# Side-chain substitutions in a minibinder against ribosomal protein uL10

The binder covers a largely helical surface of the large ribosomal subunit protein uL10 from Candidatus Bipolaricaulota. Aromatic and aliphatic side chains lie there beside acidic residues, with adjoining strands and loops completing the site. The binder is a 65-residue minibinder with three helices. No design was made or tested, and all structures and outcomes are computed.

Target sequence: MPRQEKVAAVEDLRERLSRARAVVIVDYRGLSGPDVTALRRFVRKQGVELRVVKNTLTRIAASEAGLKGFPTNLTGTNALLMGEGDPAVPFRVARECARRYPQLKVKAGVFDDLPVSAEEADWYATLPTREELLGRLAGALAGPIRGLAVALSGVTRKFAVALSEVQKKKGAEG

Starting binder sequence: DDEIAARIFDRLYKKARKKLEKRGPEKRKEWEKVFDALRKAMKEGPKSLYPAVIYVLMQFLAEDD

Folding the sequences together gives this model.
Amino acid sequence: MPRQEKVAAVEDLRERLSRARAVVIVDYRGLSGPDVTALRRFVRKQGVELRVVKNTLTRIAASEAGLKGFPTNLTGTNALLMGEGDPAVPFRVARECARRYPQLKVKAGVFDDLPVSAEEADWYATLPTREELLGRLAGALAGPIRGLAVALSGVTRKFAVALSEVQKKKGAEG
Amino acid sequence: DDEIAARIFDRLYKKARKKLEKRGPEKRKEWEKVFDALRKAMKEGPKSLYPAVIYVLMQFLAEDD
Repeated sequence: MPRQEKVAAVEDLRERLSRARAVVIVDYRGLSGPDVTALRRFVRKQGVELRVVKNTLTRIAASEAGLKGFPTNLTGTNALLMGEGDPAVPFRVARECARRYPQLKVKAGVFDDLPVSAEEADWYATLPTREELLGRLAGALAGPIRGLAVALSGVTRKFAVALSEVQKKKGAEG
Repeated sequence: DDEIAARIFDRLYKKARKKLEKRGPEKRKEWEKVFDALRKAMKEGPKSLYPAVIYVLMQFLAEDD
């Protein structure tokens, strides 16, 4: 009975972790049940799942999912923020959760099976919007790194279309 | 802050290079130019480009190719 439940929990978490593009590990001690429920609803609207986890089961699930960067020394009380979309989103969402509930602490993360320290997670959380970042690249076309935007337009349609649209706007306005 | 961005860049760049080796010859050749430009931007470019450089690497690694 308890062993069968542990096996099922590990497999469920393993499958979820295998789909995640980014994972943020948070300490949620001090939050009330209603607080956790409210956070779960908030993050779901952002395309992120909040899951309270058991450390030993999570270590097994992360290993089986091939997340080599997942912390091996996971201690204390933890929840995972997991996202399948834009990998910056779970980091931004985690920062907003910590702003709403200061007791919630970001401990670490994983991006593309690479480890992310708490300090690095905070840096990722400050990334500007996609549009602002592409505008910075478009502005740099006239600067010292003139080859970057040309190289990008040659390799991805997604970036090429977005960059071309930003360049048309900047060129038409000034 | 610059040290954090540089550490993230080095880690993502190494992984992206390894992933690129598994792509076809034409895509490897085109992306090689992108990766060289990204490294040059981190080394010689203004700090305001660091988020954009890292974002490109994140998108490359997150894409299923």

## 1. Positions 4, 7, 8 and 61

For binding to the target, p.Ile4Thr/p.Arg7Gln/p.Ile8Val/p.Leu61Glu is predicted to be very harmful. In binder helix 1, Gln7 loses arginine's salt bridges to target Glu119 and Glu120. Thr4 keeps only target Trp123, while Val8 retains isoleucine's partners. In helix 3, Glu61 leaves target Phe111 and Asp112 for Leu114, and binder Lys15 loses its salt bridges. Removing positive charge and adding negative charge probably suits this acidic surface poorly, although no substitution is isolated.

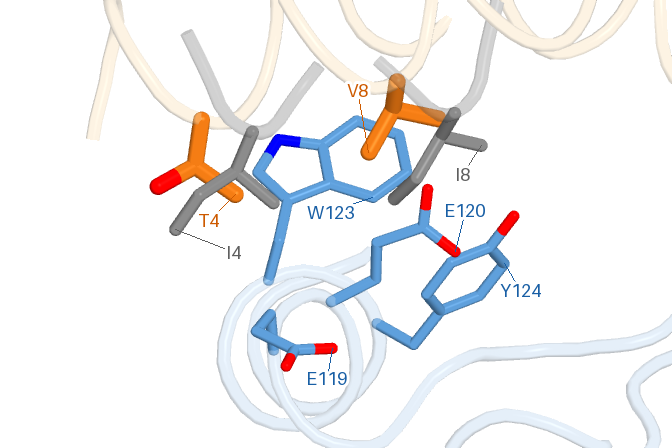
Binder p.Ile8Val and p.Ile4Thr beside target Glu119, Glu120, Trp123 and Tyr124, with old side chains gray, new ones orange and target residues blue. Only one of the repeated predictions is pictured each time, with dashes for its possible hydrogen bonds; only those that persist from model to model count as bonds in the text.

## 2. Positions 33 and 63

Put simply, p.Lys33Met/p.Glu63Leu is expected to make the binder stick about as well as before. Met33 in helix 2 finds no lasting partner, while Leu63, in a loop, rests on target Phe159. The original residues only graze the target. Helix 3 gains packing on target Leu148 as helix 2 loses it on Leu152 and Val155, and these changes may cancel.

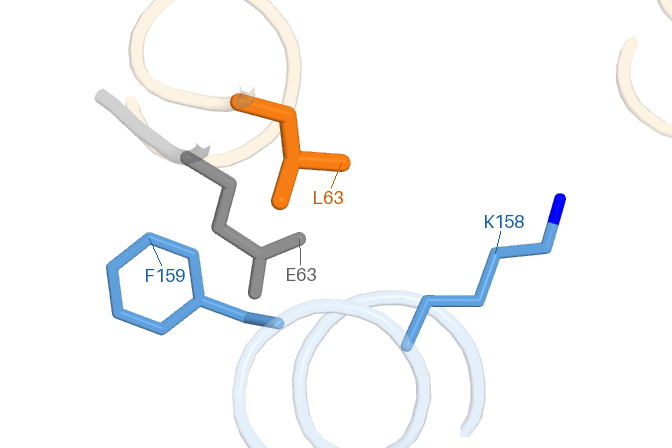
Binder p.Glu63Leu near target Lys158 and Phe159.

## 3. Positions 4 and 12

The substitutions p.Ile4Pro/p.Leu12Ala leave the predicted hold far looser than that of the best design so far. The mutant cannot be placed reliably, so its contacts are unknown. Originally, binder Ile4 lies against target Glu119, Glu120 and Trp123, and Leu12 against Phe111. Proline may disturb helix 1, and alanine may be too short to reach the aromatic ring.

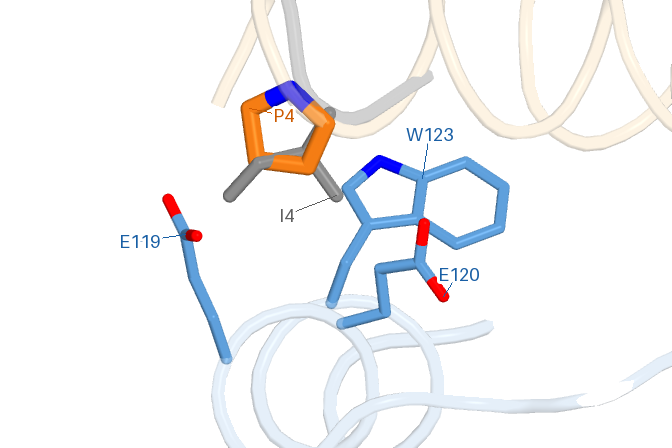
Binder p.Ile4Pro with target Glu119, Glu120 and Trp123.

## 4. Positions 8 and 12

With p.Ile8Arg/p.Leu12Asp, the binder likely ranks far below the best design so far. Again, no dependable binding arrangement emerges. Binder Ile8 normally nestles against target Glu120, Trp123 and Tyr124, and Leu12 against Phe111. Charged groups are costly to bury against aromatic rings, which plausibly explains the result.

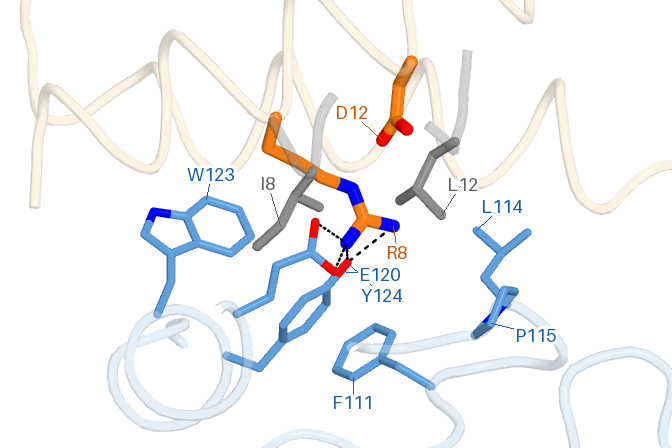
Binder p.Ile8Arg and p.Leu12Asp with target Phe111, Leu114, Pro115, Glu120, Trp123 and Tyr124.

## 5. Positions 4 and 5

For binding, p.Ile4Lys/p.Ala5Ile is predicted to be harmful. Binder Lys4 lies along target Glu119 and Glu120 without forming a salt bridge, and it leaves Trp123. Ile5 touches that tryptophan as alanine does. Binder Arg7 also loses its pairing with target Glu119, so the added positive charge appears to bring no electrostatic benefit.

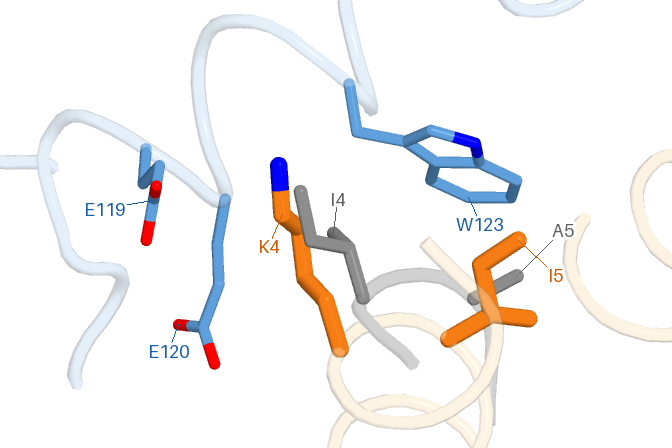
Binder p.Ile4Lys and p.Ala5Ile beside target Glu119, Glu120 and Trp123.

## 6. Positions 4, 11, 37 and 56

In short, p.Ile4Lys/p.Arg11Leu/p.Ala37Asn/p.Val56Phe is expected to make the binder stick less tightly. Binder Arg11 lies on target Leu114, hydrogen-bonds to the Pro115 backbone and pairs with Glu120, whereas Leu11 makes no stable contact. Binder Lys4 gives up target Glu120, Asn37 trades Leu148 for Ala151, and Phe56 adds Val155 to its contact with Leu152. Losing the arginine is a plausible cause, but the effects cannot be separated.

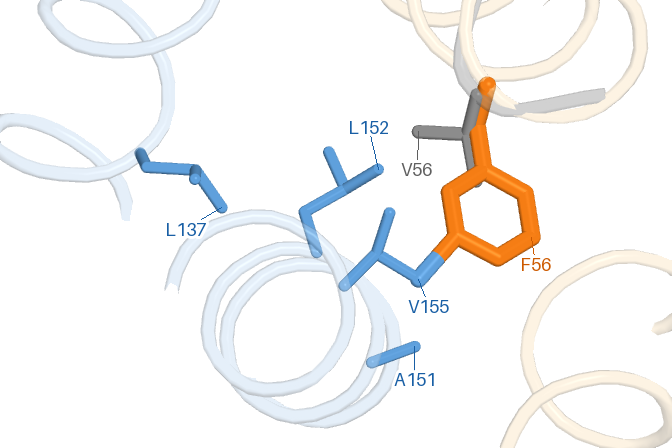
Binder p.Val56Phe among target Leu137, Ala151, Leu152 and Val155.

## 7. Positions 4 and 41

The substitutions p.Ile4Thr/p.Ala41Leu leave the predicted hold essentially as it was. Binder Thr4 hydrogen-bonds to target Glu119 and keeps the packing on Glu120 and Trp123. In helix 2, Leu41 reaches target Leu148 instead of Ile145, while binder Leu38 loses Leu148. Threonine's tolerance here suggests that it does not alone explain mutant 1.

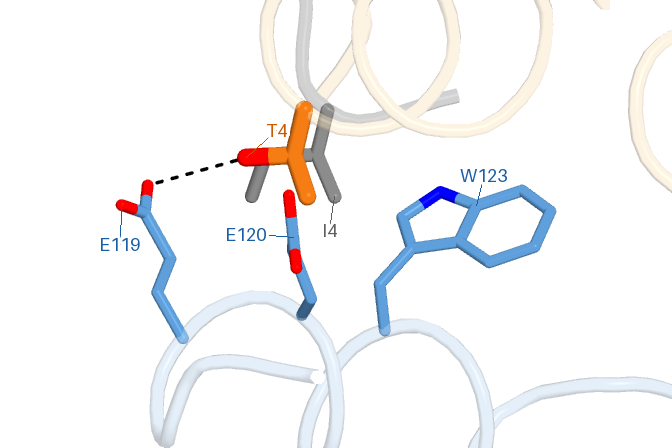
Binder p.Ile4Thr beside target Glu119, Glu120 and Trp123.

## 8. Positions 30 and 48

With p.Glu30Arg/p.Ser48Leu, the binder likely ranks alongside the best design so far. Binder Glu30 rests on target Val155, which Arg30 only skims. Leu48 adds packing on target Arg136 and preserves the hydrogen bond to it. That bond uses the binder's backbone, which probably explains why it survives a different side chain.

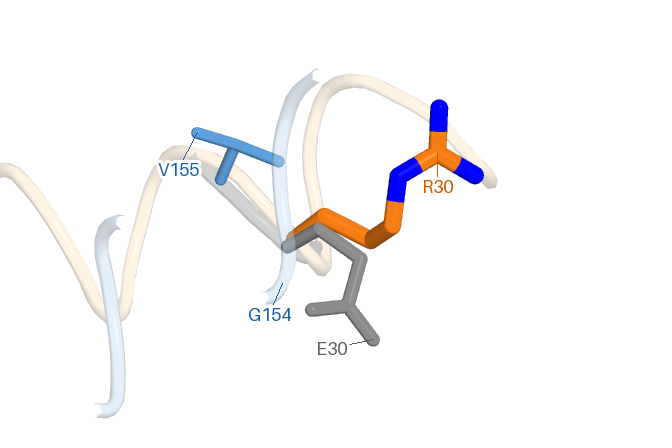
Binder p.Glu30Arg near target Gly154 and Val155.

## 9. Positions 5 and 30

For binding, p.Ala5Glu/p.Glu30Asp is predicted to be inconsequential. Binder Glu5 stays against target Trp123 and adds a hydrogen bond to it, while Asp30 keeps the contact with Val155. Extra packing by helix 3 brings no evident gain. Position 30 seems to accept either charge, and the starting design remains the best design so far.

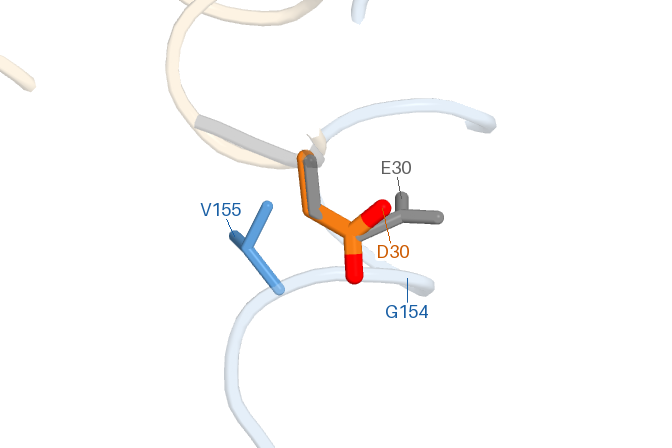
Binder p.Glu30Asp near target Gly154 and Val155.

## 10. Positions 58 and 62

Put simply, p.Met58Leu/p.Ala62Glu is expected to make the binder stick less tightly. In helix 3, Leu58 keeps target Phe111 and Tyr124 but loses methionine's contact with Pro87. Glu62 pairs with target Arg21, which alanine only brushes, but also approaches the like-charged Asp112. Binder Lys15 loses its salt bridges to target Asp112 and Asp113, and Leu12 leaves Phe111. As in mutant 1, a new acid near this loop may be disruptive.

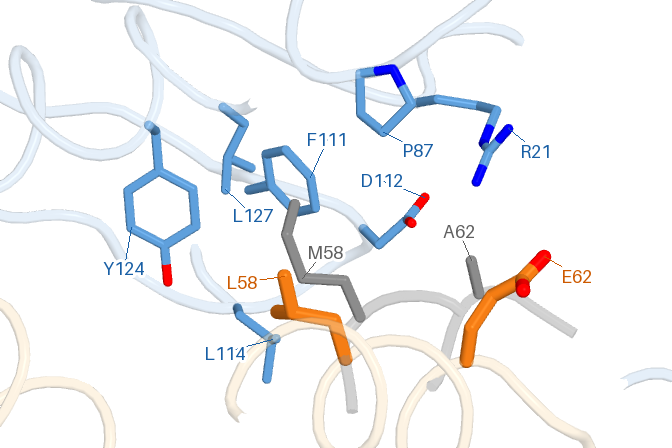
Binder p.Met58Leu and p.Ala62Glu with target Arg21, Pro87, Phe111, Asp112, Leu114, Tyr124 and Leu127.

## 11. Positions 15 and 54

The substitutions p.Lys15Arg/p.Ile54Val leave the predicted hold tighter, and this mutant becomes the best design so far. Binder Arg15 keeps lysine's contacts with target Asp112, Asp113 and Leu114, and adds packing on Asp112. Its broad guanidinium group may fit the acidic loop better. Val54 remains on target Trp123. The binder also shifts, bringing its Val53 onto target Leu148 and drawing helix 2 off Val155, so arginine cannot take sole credit.

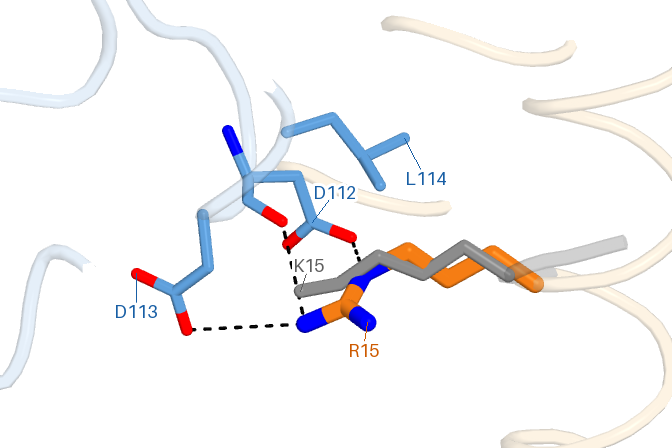
Binder p.Lys15Arg beside target Asp112, Asp113 and Leu114.

## 12. Positions 37 and 55

With p.Ala37Glu/p.Tyr55Gly, the binder likely ranks above the best design so far, and both substitutions are carried forward. Binder Ala37 only grazes target Pro144, whereas Glu37 hydrogen-bonds to Ser164. Gly55 gives up tyrosine's hydrogen bond to target Asp86 and its broad packing, including that on Arg130 and Leu133. The binder moves again, with its Pro51 settling on target Trp123 and its Val54 on Leu127. The contacts do not clearly explain a gain despite the missing ring.

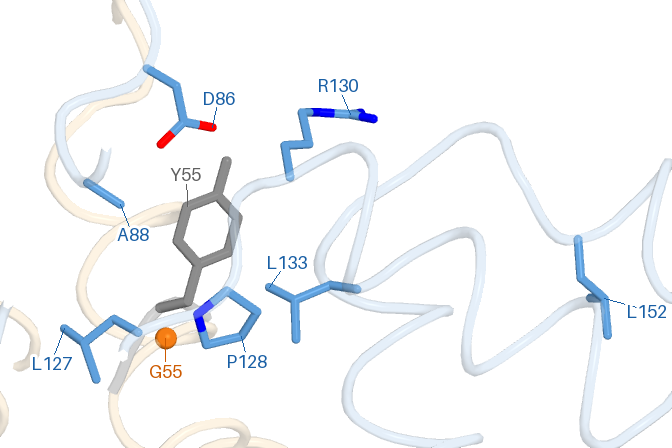
Binder p.Tyr55Gly with target Asp86, Ala88, Leu127, Pro128, Arg130, Leu133 and Leu152.

## 13. Positions 34 and 45

For binding, p.Val34Tyr/p.Gly45Tyr is predicted to be very harmful. In helix 2, Val34 rests on target Arg157 and Ala160, but Tyr34 meets Ala151 instead. Tyr45 replaces a loop glycine near target Gln167 and finds no lasting partner. The binder shifts, its Lys19 losing target Asp112 and its Arg11 losing Leu114. The bulky rings may force this movement, or the loop may need glycine's flexibility.

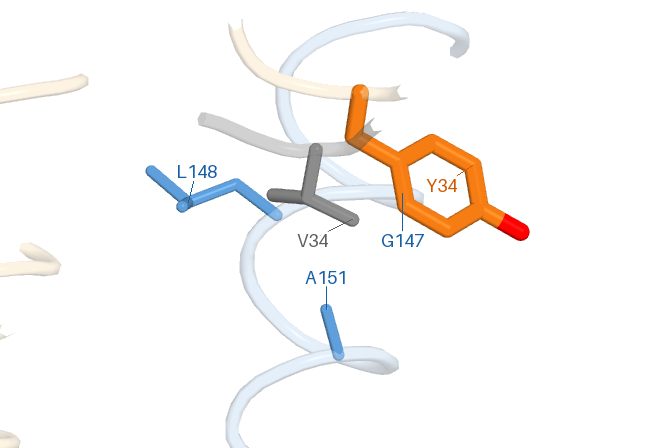
Binder p.Val34Tyr near target Gly147, Leu148 and Ala151, with the old binder laid onto the new pose.

## 14. Positions 1, 34, 53 and 55

In short, p.Asp1Ser/p.Val34Lys/p.Val53Leu/p.Gly55Tyr is expected to make the binder stick more tightly, giving a new best design so far. The restored binder Tyr55 hydrogen-bonds to target Asp86 and Arg130 and lies against Leu133. The other contacts are light: binder Ser1 with target Trp123, Lys34 with Gly147 and Leu148, and Leu53 with Leu137 and Leu148. The binder repositions, and its Ser48 and Leu49 engage target Arg136. Since both removing and restoring tyrosine accompany predicted gains, its value probably depends on the surrounding substitutions and pose.

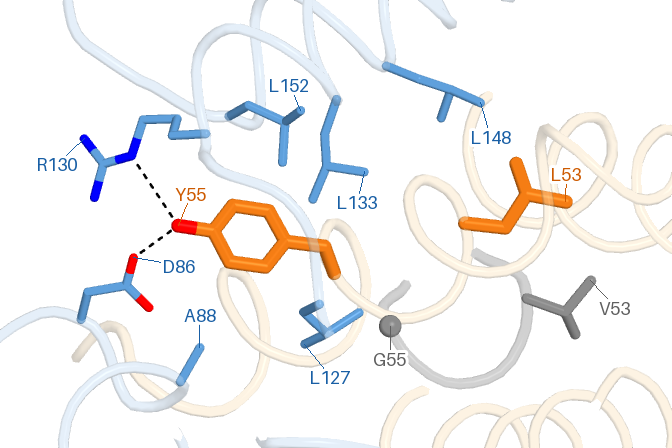
Binder p.Gly55Tyr and p.Val53Leu with target Asp86, Ala88, Leu127, Arg130, Leu133, Leu148 and Leu152.

## 15. Positions 15, 19, 49 and 62

The substitutions p.Arg15Tyr/p.Lys19His/p.Leu49Ile/p.Ala62Pro leave the predicted hold far looser, with no trustworthy placement on the target. Binder Arg15 pairs with target Asp112 and Asp113, and Lys19 with Asp112; tyrosine and a mostly neutral histidine are unlikely to replace those charges. The mutant also alters binder Leu49, on target Arg136, and Ala62, on Pro87. Proline could additionally distort the end of helix 3.

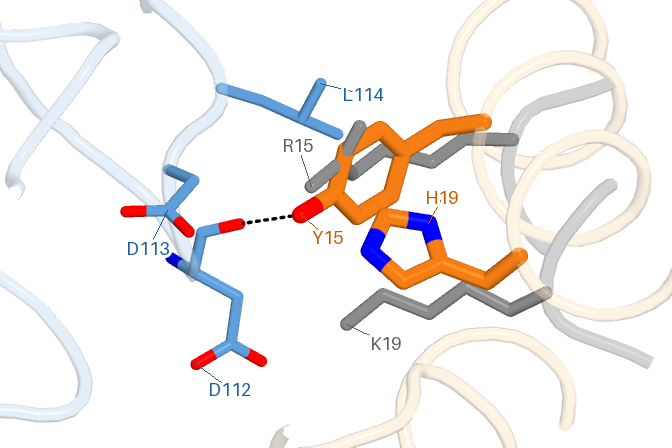
Binder p.Arg15Tyr and p.Lys19His beside target Asp112, Asp113 and Leu114.

## 16. Positions 5 and 51

With p.Ala5Trp/p.Pro51Trp, the binder likely ranks far below the best design so far, and its position is unresolved. Binder Ala5 sits against target Trp123, while Pro51 lightly touches Trp123, Leu127, Pro128, Leu133 and Arg136. There may be too little room for the large indole rings, though neither is examined alone.

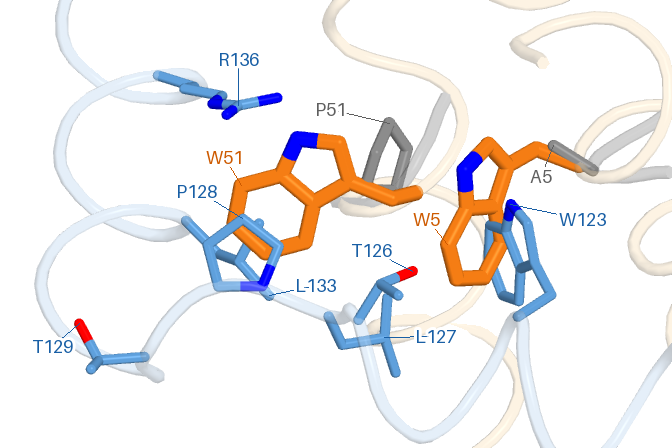
Binder p.Pro51Trp and p.Ala5Trp, laid onto the earlier design's pose, with target Trp123, Thr126, Leu127, Pro128, Thr129, Leu133 and Arg136.

## The final design and what the target favors

Mutant 14 is the best overall, with a confidently modelled interface and far better predicted binding than the start. It carries p.Asp1Ser/p.Lys15Arg/p.Val34Lys/p.Ala37Glu/p.Val53Leu/p.Ile54Val.

Final binder sequence: SDEIAARIFDRLYKRARKKLEKRGPEKRKEWEKKFDELRKAMKEGPKSLYPALVYVLMQFLAEDD

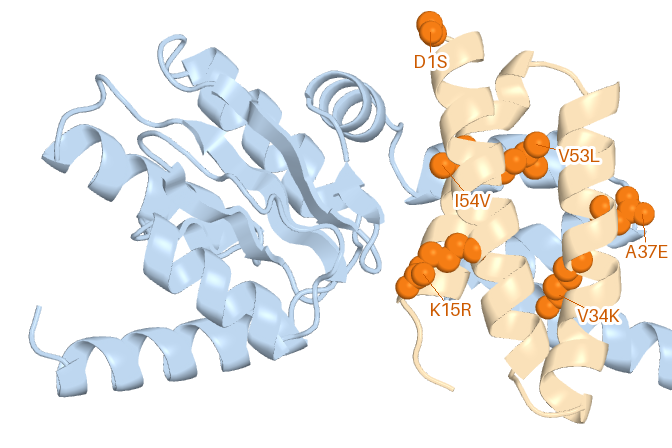
The final complex, with the target pale blue, the binder pale orange and side chains that differ from the start as orange spheres.

Binder helices 1 and 3 carry most of the interface. The predictions favor positive side chains along helix 1: Arg7 and Arg11 at the target's Glu119 and Glu120 patch, and Arg15 and Lys19 at its Asp112 and Asp113 loop. They also favor nonpolar binder Ile8, Leu12, Val54, Met58 and Leu61 over the patch formed by target Phe111, Trp123 and Tyr124. Binder position 4 accepts isoleucine or threonine.

Elsewhere on helix 3, binder Ala52 and Val56 supply compact nonpolar packing on target Leu133, Leu137 and Leu152. Binder Tyr55 suits target Asp86 and Arg130 in the final pose but is not indispensable. Binder positions 30, 33, 48 and 63 appear permissive.

The substitutions are all assessed in combination, so individual blame remains an inference. With that limit, the predictions argue against removing helix 1's positive charges, charging binder positions 8 and 12, or placing acids at 61 and 62 near target Asp112. They also disfavor lysine at 4, proline at 4 or 62, and paired bulky aromatics at 5 and 51 or at 34 and 45.